Interviewer: The target is cytochrome c from Campylobacterales, possibly just one domain of it: MLFIHILFIYRMYYVVIKSLNRMEVNVKKLLILIFLSNAVLAMQNNYSTSSQWLMDMDVVDDRFRAIQKQFRGFDTAMMEVGYRYEAIKKALFLHNYELASYHLQKVQVAIENGYIRRPARKEASQNYFLNTTFKELQKALETKDDTLVTHSFDNLKNSCNACHINQNVGFIVIE

The starting design is a 66-residue minibinder: MRNMSIKQKKALIAHYQTSIAILEDIIKNGGDKLKDEVEIAKAQAVWVKSLLKELEEQLAEAEAHD

This is the structural model for those sequences.
């Protein structure tokens, strides 16, 4: 019969409410402080926990700052350049000049995107690489002359290292 | 002012010499079709030659103390 369960629920509710009302003022103050402290800690944690983390930011400019931080600067461009440099080296070992040219074009794109994010890198990128050894290798790949391509690739490797020395990161050596 | 080693100085000198050779080839063979590229190469060659001269002097000084 449901009446016994209803009476038990009412007695449990009454006992709980009466127990709370009999609490000392100091215990109630402690519980309030614990809840307030948890609320303050939760408010201090501004990190989104969802896949909507950009849309959870209320200020539009903060979304763009967060997106820019995810792309970072010239260092992420150099990560792509490093991958594609090795891909060019492998393509040349296999005499696949079209694949080498494809990756070389993507190196240019990566560097150009990198100095859009860090304009201070533009002059060095142009002077040490894009205006010189990049153009030489690009032209050499069109000839499909293995001797010319190998020489131009060695010059390109040296330009990577020269730029790293000039930019005070000479400990990054490309082989 | 830089903490470049003698080995690093020699590597940069070799690169500047290569860059000058490439730039001079562009100047010689660019013609009217590549007029803007030729003008950029002329300005850059002057600049790189100045850097090469300065770095050769720094290398000579470093080797004299060695």
């Amino acid at each position: 019969m449901l009446f016994i369960h209803i009476l038990f629920i009412y007695r449990m509710y009454y006992v709980v409410i009466k127990s709370l009302n009999r609490m000392e003022v100091n215990v109630k103050k402690l519980l309030i402080l614990i809840f307030l402290s948890n609320a303050v800690l939760a408010m201090q944690n501004n990190y989104s926990t969802s896949s909507q983390w950009l849309m959870d930011m209320d200020v539009v400019d903060d979304r763009f700052r967060a997106i820019q931080k995810q792309f970072r600067g010239f260092d992420t461009a150099m990560m792509e350049v490093g991958y594609r440099y090795e891909a060019i080296k492998k393509a040349l070992f296999l005499h696949n000049y079209e694949l080498a040219s494809y990756h070389l074009q993507k190196v240019q794109v990566a560097i150009e995107n990198g100095y859009i994010r860090r304009p201070a890198r533009k002059e060095a990128s142009q002077n040490y690489f894009l205006n010189t050894t990049f153009k030489e290798l690009q032209k050499a790949l069109e000839t499909k002359d293995d001797t010319l391509v190998t020489h131009s690739f060695d010059n390109l490797k040296n330009s990577c290292n020269a730029c790293h020395i000039n930019q005070n990161v000479g400990f990054i050596v490309i082989e | 002012m830089r903490n470049m080693s003698i080995k690093q100085k020699k590597a940069l000198i070799a690169h500047y010499q290569t860059s000058i050779a490439i730039l001079e080839d562009i100047i010689k063979n660019g013609g009217d079709k590549l007029k803007d590229e030729v003008e950029i190469a002329k300005a850059q060659a002057v600049w790189v030659k100045s850097l090469l001269k300065e770095l050769e002097e720094q290398l000579a000084e470093a080797e004299a103390h060695d």

Where do they meet?

Designer: At a mostly helical site on the target, including N127 to E136 and N155 to I165. The binder's first helix lies across both stretches, while its second reaches target N127, N131 and K135. Every structure and binding effect here is a computed prediction, not an experimental finding.

Interviewer: With the start as the current lead, would S19F/I22V hurt the binder's grip?

Designer: Yes, it is predicted to weaken binding. In the first helix, S19 grazes target T132, and I22 rests against T132, T133 and E136. The mutant has no reliable pose. Phenylalanine may crowd the surface while the shorter valine gives up packing, but I cannot separate their effects.

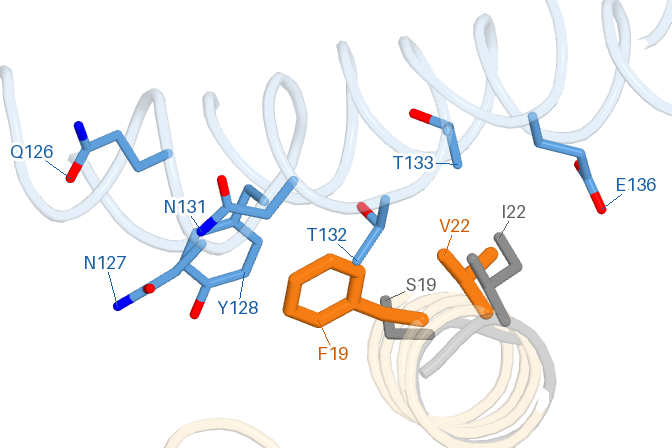
S19F/I22V laid onto the lead's pose near target T132, T133 and E136, with old side chains gray, new ones orange and target residues blue. These views use one predicted model apiece and draw its polar contacts as dashes; some don't hold up in repeat predictions, and the text doesn't count them.

Interviewer: How would you characterise the impact of L12M/I22V on the bound state?

Designer: It is strongly destabilised in the prediction. L12, also in the first helix, normally sits against target A162 and I165, and the mutant cannot be placed with confidence. Flexible methionine may fit that nonpolar patch less well than branched leucine, though I22V could share the blame.

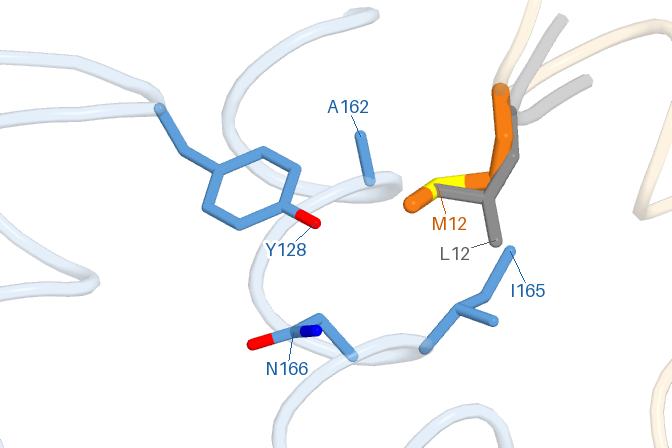
L12M beside target Y128, A162, I165 and N166.

Interviewer: Should I prioritize R2S when choosing which binders to make?

Designer: There is no particular reason to, as predicted binding is about the same. Binder R2 lies in a loop and only brushes target N166 and N168. Serine makes no lasting contact, and a new salt bridge from binder D25 to target K139 brings no net benefit.

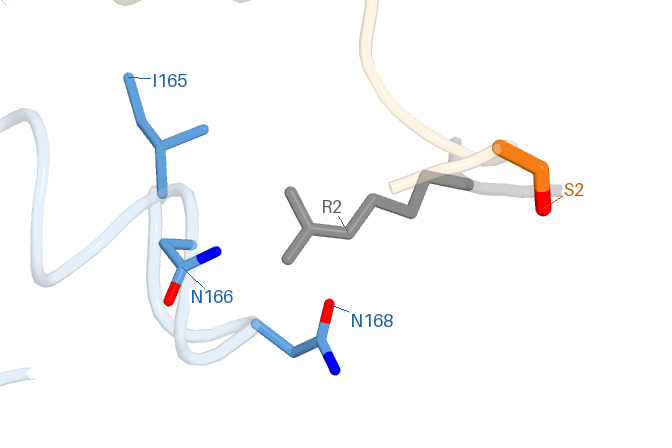
R2S near target I165, N166 and N168.

Interviewer: If the current lead acquires Y16L, which direction would binding move?

Designer: Downward, by the prediction. Y16 in the first helix both packs against target Y128 and hydrogen-bonds to it. Leucine has neither the ring nor the hydroxyl, which probably explains the drop, although the mutant's pose is too uncertain to confirm that.

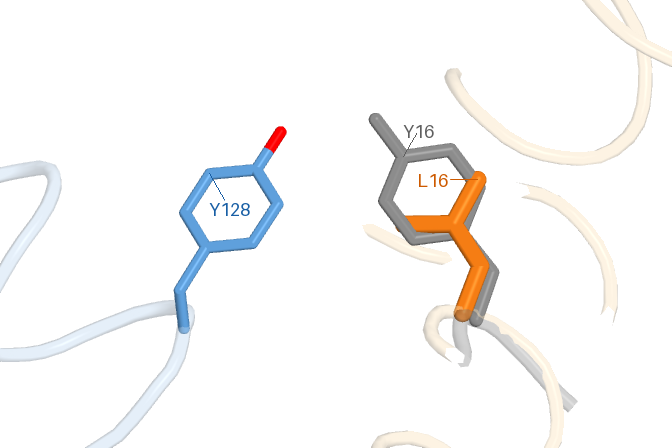
Y16L laid onto the lead's pose beside target Y128.

Interviewer: Would I40Q/D66Q hurt the grip?

Designer: No, it is predicted to improve it, and this mutant becomes the current lead. In the second helix, I40 hardly reaches target N131, whereas glutamine packs against it, plausibly a better match for a polar amide. Binder position 66, in a loop, has no steady contact either way. That points toward Q40, but neither swap is tested alone.

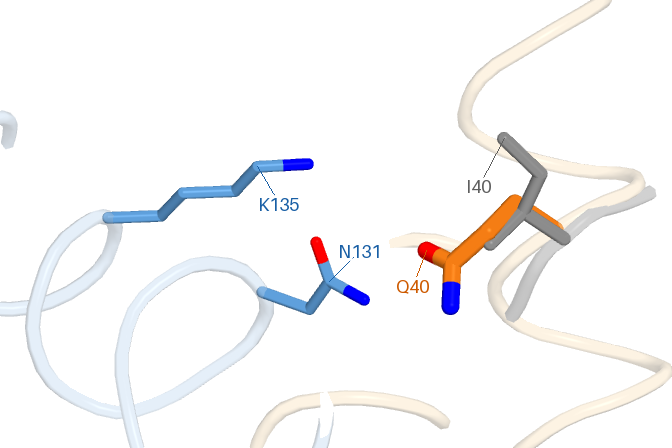
I40Q near target N131 and K135.

Interviewer: What does A11I do to the bound state?

Designer: It stabilises the modelled complex, so the lead takes it on. A11 in the first helix just skims target I165. Isoleucine packs against both A162 and I165, and a backbone hydrogen bond forms with target N158. The larger hydrophobic side chain probably covers surface that alanine leaves open.

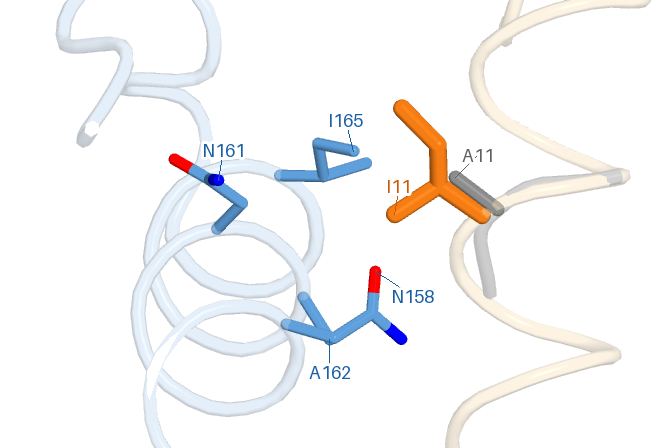
A11I among target N158, N161, A162 and I165.

Interviewer: Should I prioritize V48T?

Designer: Yes, predicted binding rises, and T48 joins the lead. Neither residue at this second-helix position keeps a target contact, and binder E37 and Q40 actually lose packing against target K135 and N131, respectively. Threonine trades a methyl for a hydroxyl, but the contacts do not explain the gain.

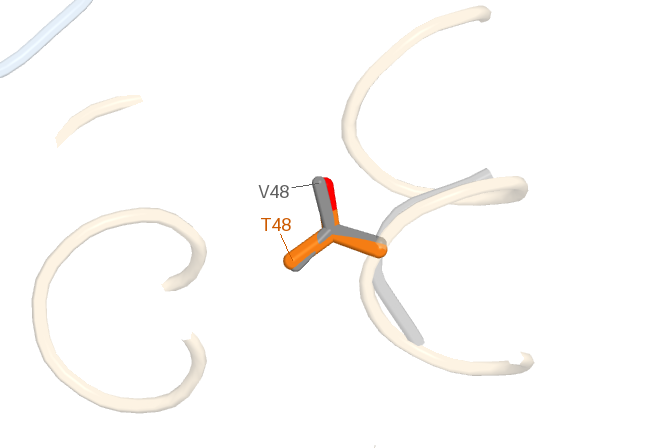
V48T, with no target residue close enough to be drawn.

Interviewer: Suppose the lead acquires L23S. Which way does binding go?

Designer: Most likely down, the prediction says. L23 in the first helix leans on target T132, which the small, polar serine scarcely reaches. Binder I11 also loses its contacts with target N158, N161 and A162. The second helix gains contacts through Q40, Q44 and W47, apparently without making up for the missing leucine.

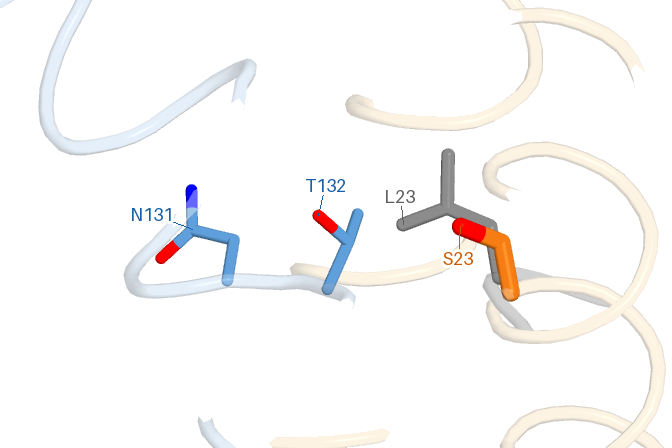
L23S beside target N131 and T132.

Interviewer: Would W47H loosen the binder's hold?

Designer: No, binding is expected to hold steady, and the lead keeps W47. This second-helix tryptophan lies against target N127, while the smaller histidine makes no persistent contact. Binder I11 also slips off target N161. Both contacts seem dispensable here.

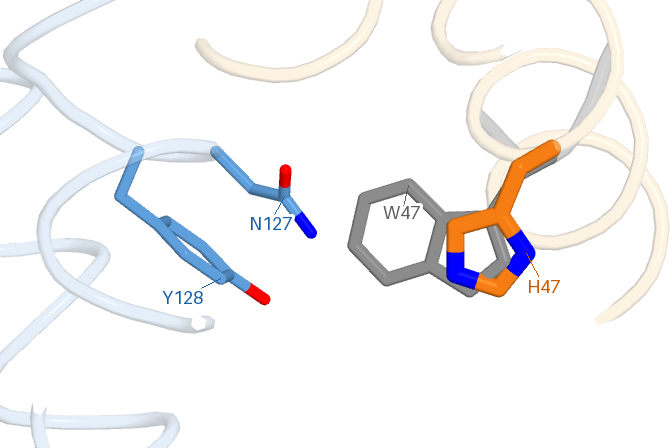
W47H near target N127 and Y128.

Interviewer: How would you characterise the impact of L12K/Y16L?

Designer: The modelled bound state is greatly destabilised, and the binder sits differently. Lysine leaves target A162 and I165 and only grazes Y128 and N166. Binder L16 still packs against target Y128, but without the hydrogen bond. A charge probably suits the nonpolar patch poorly, though Y16L is already unfavorable alone in the starting design.

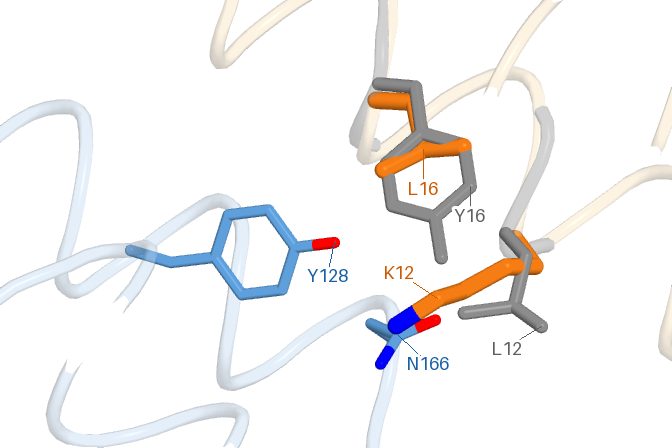
L12K/Y16L near target Y128 and N166, with the old binder laid onto the new pose.

Interviewer: Does Y16W deserve priority?

Designer: No, predicted binding falls. Tryptophan preserves the packing against target Y128 but loses the hydrogen bond, and binder I11 loses its contacts with target N158, N161 and A162. Taken with the leucine mutant, this suggests that hydrophobic bulk cannot replace tyrosine's shape and hydroxyl.

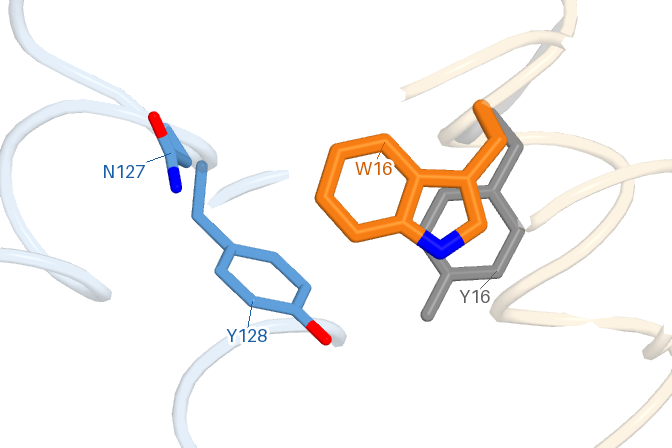
Y16W beside target N127 and Y128.

Interviewer: Where would H15F/D25Y move binding?

Designer: Sharply downward in the prediction, with no dependable pose. In the first helix, H15 nestles against target Y128, S159 and A162, while D25 only brushes K139. Phenylalanine lacks histidine's polar nitrogens and is somewhat larger, so it may fit badly there. The tyrosine could also contribute.

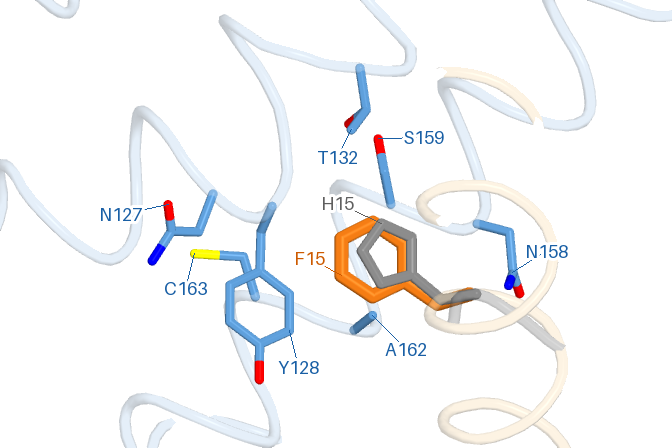
H15F laid onto the lead's pose among target Y128, S159 and A162.

Interviewer: Would L12W hurt the grip?

Designer: Yes, it is predicted to weaken binding severely. Leucine's packing against target A162 and I165 gives way to no trustworthy arrangement at all. Tryptophan is hydrophobic too, so I infer that this spot selects for size and shape as well.

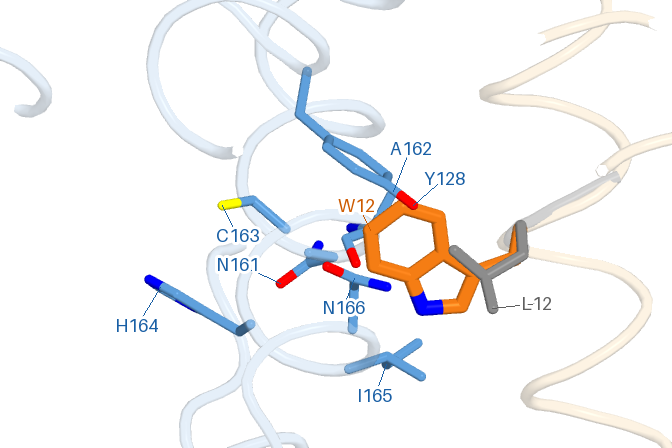
L12W laid onto the lead's pose near target Y128, A162 and I165.

Interviewer: How does Q44R affect the bound state?

Designer: The computed complex is much less stable. From the second helix, Q44 packs against target N127 and hydrogen-bonds to its backbone and to N131. Arginine still hydrogen-bonds to N127 but merely packs against N131. Glutamine's amide can both donate and accept hydrogen bonds, and the longer, charged arginine probably cannot reproduce that bridge.

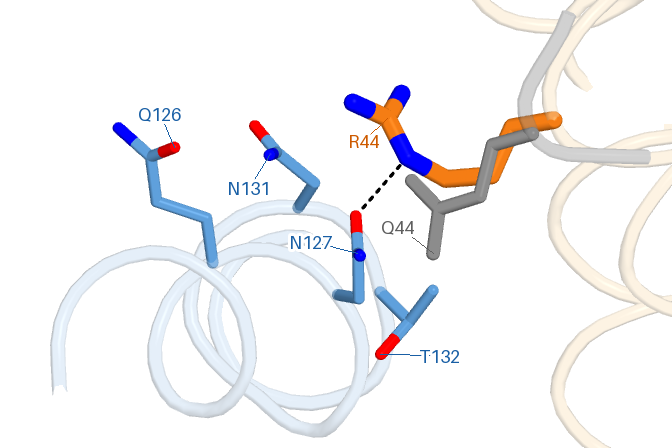
Q44R among target Q126, N127, N131 and T132.

Interviewer: Should Q40Y be high on my list?

Designer: No, predicted binding falls steeply. In the current lead, Q40 only skims target N131. Tyrosine packs against it and hydrogen-bonds to both N127 and N131, but binder Q44 loses its own bonds to those residues, and binder E37 loses its salt bridge with target K135. The ring seems to displace better interactions than it supplies.

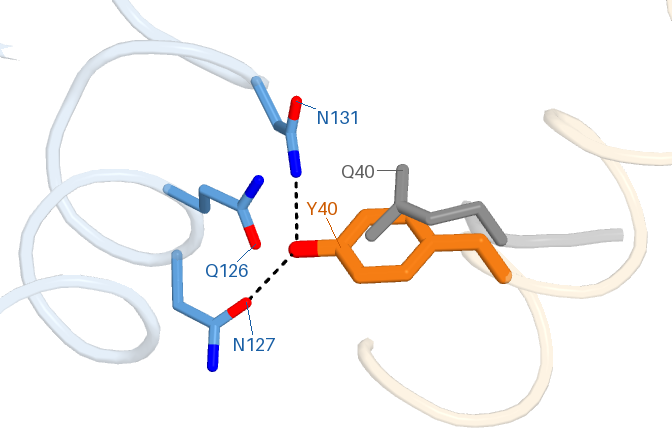
Q40Y beside target Q126, N127 and N131.

Interviewer: If the lead acquires L12F/E37Y, which direction does binding take?

Designer: A large drop is expected, and no convincing pose emerges. Phenylalanine may be too bulky for leucine's place against target A162 and I165, while neutral tyrosine cannot replace glutamate's salt bridge with target K135. Either or both could be responsible.

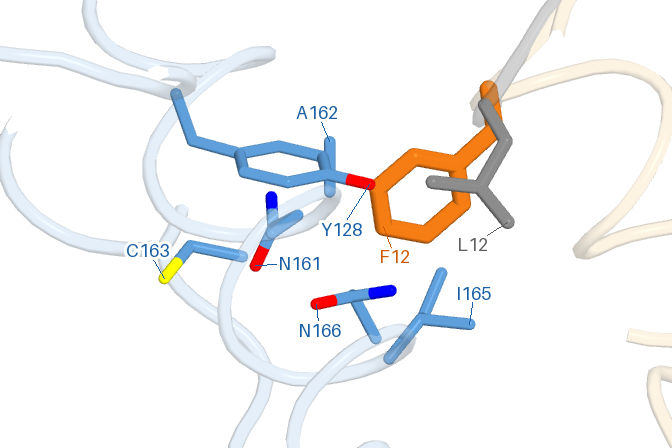
L12F laid onto the lead's pose near target Y128, A162 and I165.

Interviewer: Would Q8T/Q44H hurt the binder's hold?

Designer: Yes, modelled binding is far weaker, and the mutant's placement is uncertain. Q8 in the first helix rests against target I165, which the shorter threonine might miss. Histidine at binder position 44 may be too rigid to bridge target N127 and N131. Their separate costs are unknown.

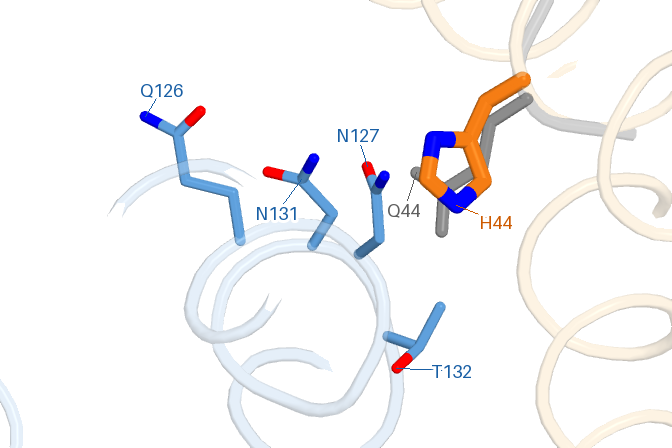
Q44H laid onto the lead's pose near target N127 and N131.

Interviewer: How would you characterise the impact of A14G?

Designer: The predicted bound state is about as stable as before, and the lead keeps alanine. A14 in the first helix lightly touches target N158, and glycine has no stable contact. Binder I11 also loses its contacts with target N158, N161 and A162, which suggests that those same losses do not by themselves explain L23S or Y16W.

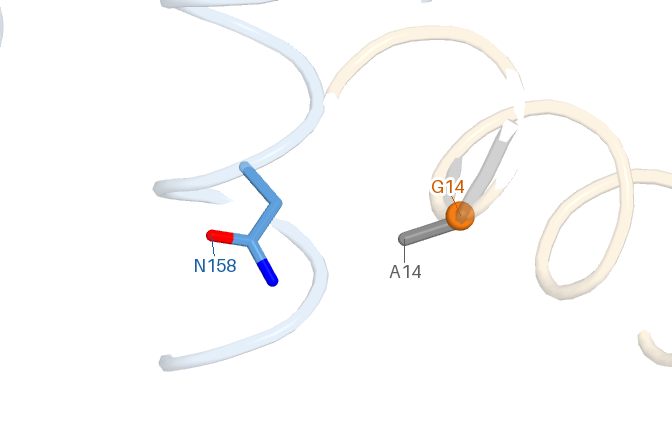
A14G beside target N158.

Interviewer: Which design comes out best overall?

Designer: The one carrying A11I/I40Q/V48T/D66Q, which has a confidently modelled interface and is predicted to bind far better than the start: MRNMSIKQKKILIAHYQTSIAILEDIIKNGGDKLKDEVEQAKAQAVWTKSLLKELEEQLAEAEAHQ

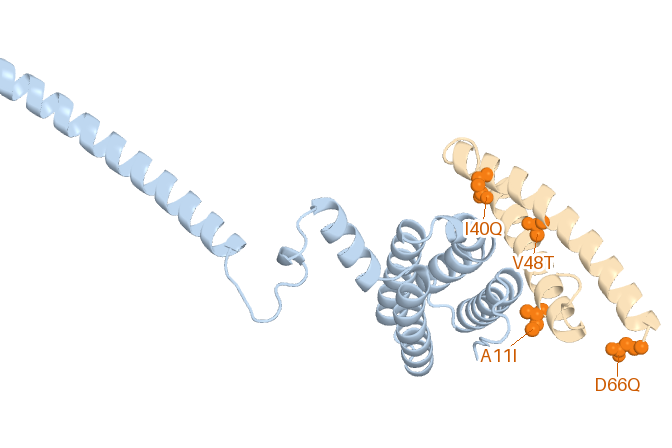
The whole final complex, with the target pale blue, the binder pale orange and the A11I/I40Q/V48T/D66Q side chains as orange spheres.

Interviewer: So what does this target want from a binder?

Designer: On the first helix, the predictions favor branched hydrophobic side chains, I11 and L12, over target A162 and I165. They also favor Y16, packing and hydrogen-bonding with target Y128, and L23 against target T132. Binder H15 and I22 look worth keeping, though that evidence comes from paired swaps.

On the second helix, they favor Q44 bridging target N127 and N131, and threonine at 48 for reasons the contacts leave open. Binder Q40, and E37 opposite target K135, have less direct support. Positions 2, 14 and 47 each tolerate a smaller residue.

The predictions argue against aromatic bulk or charge at binder position 12, against replacing Y16 or Q44, and against a large ring at 40 that gains hydrogen bonds at its neighbours' expense.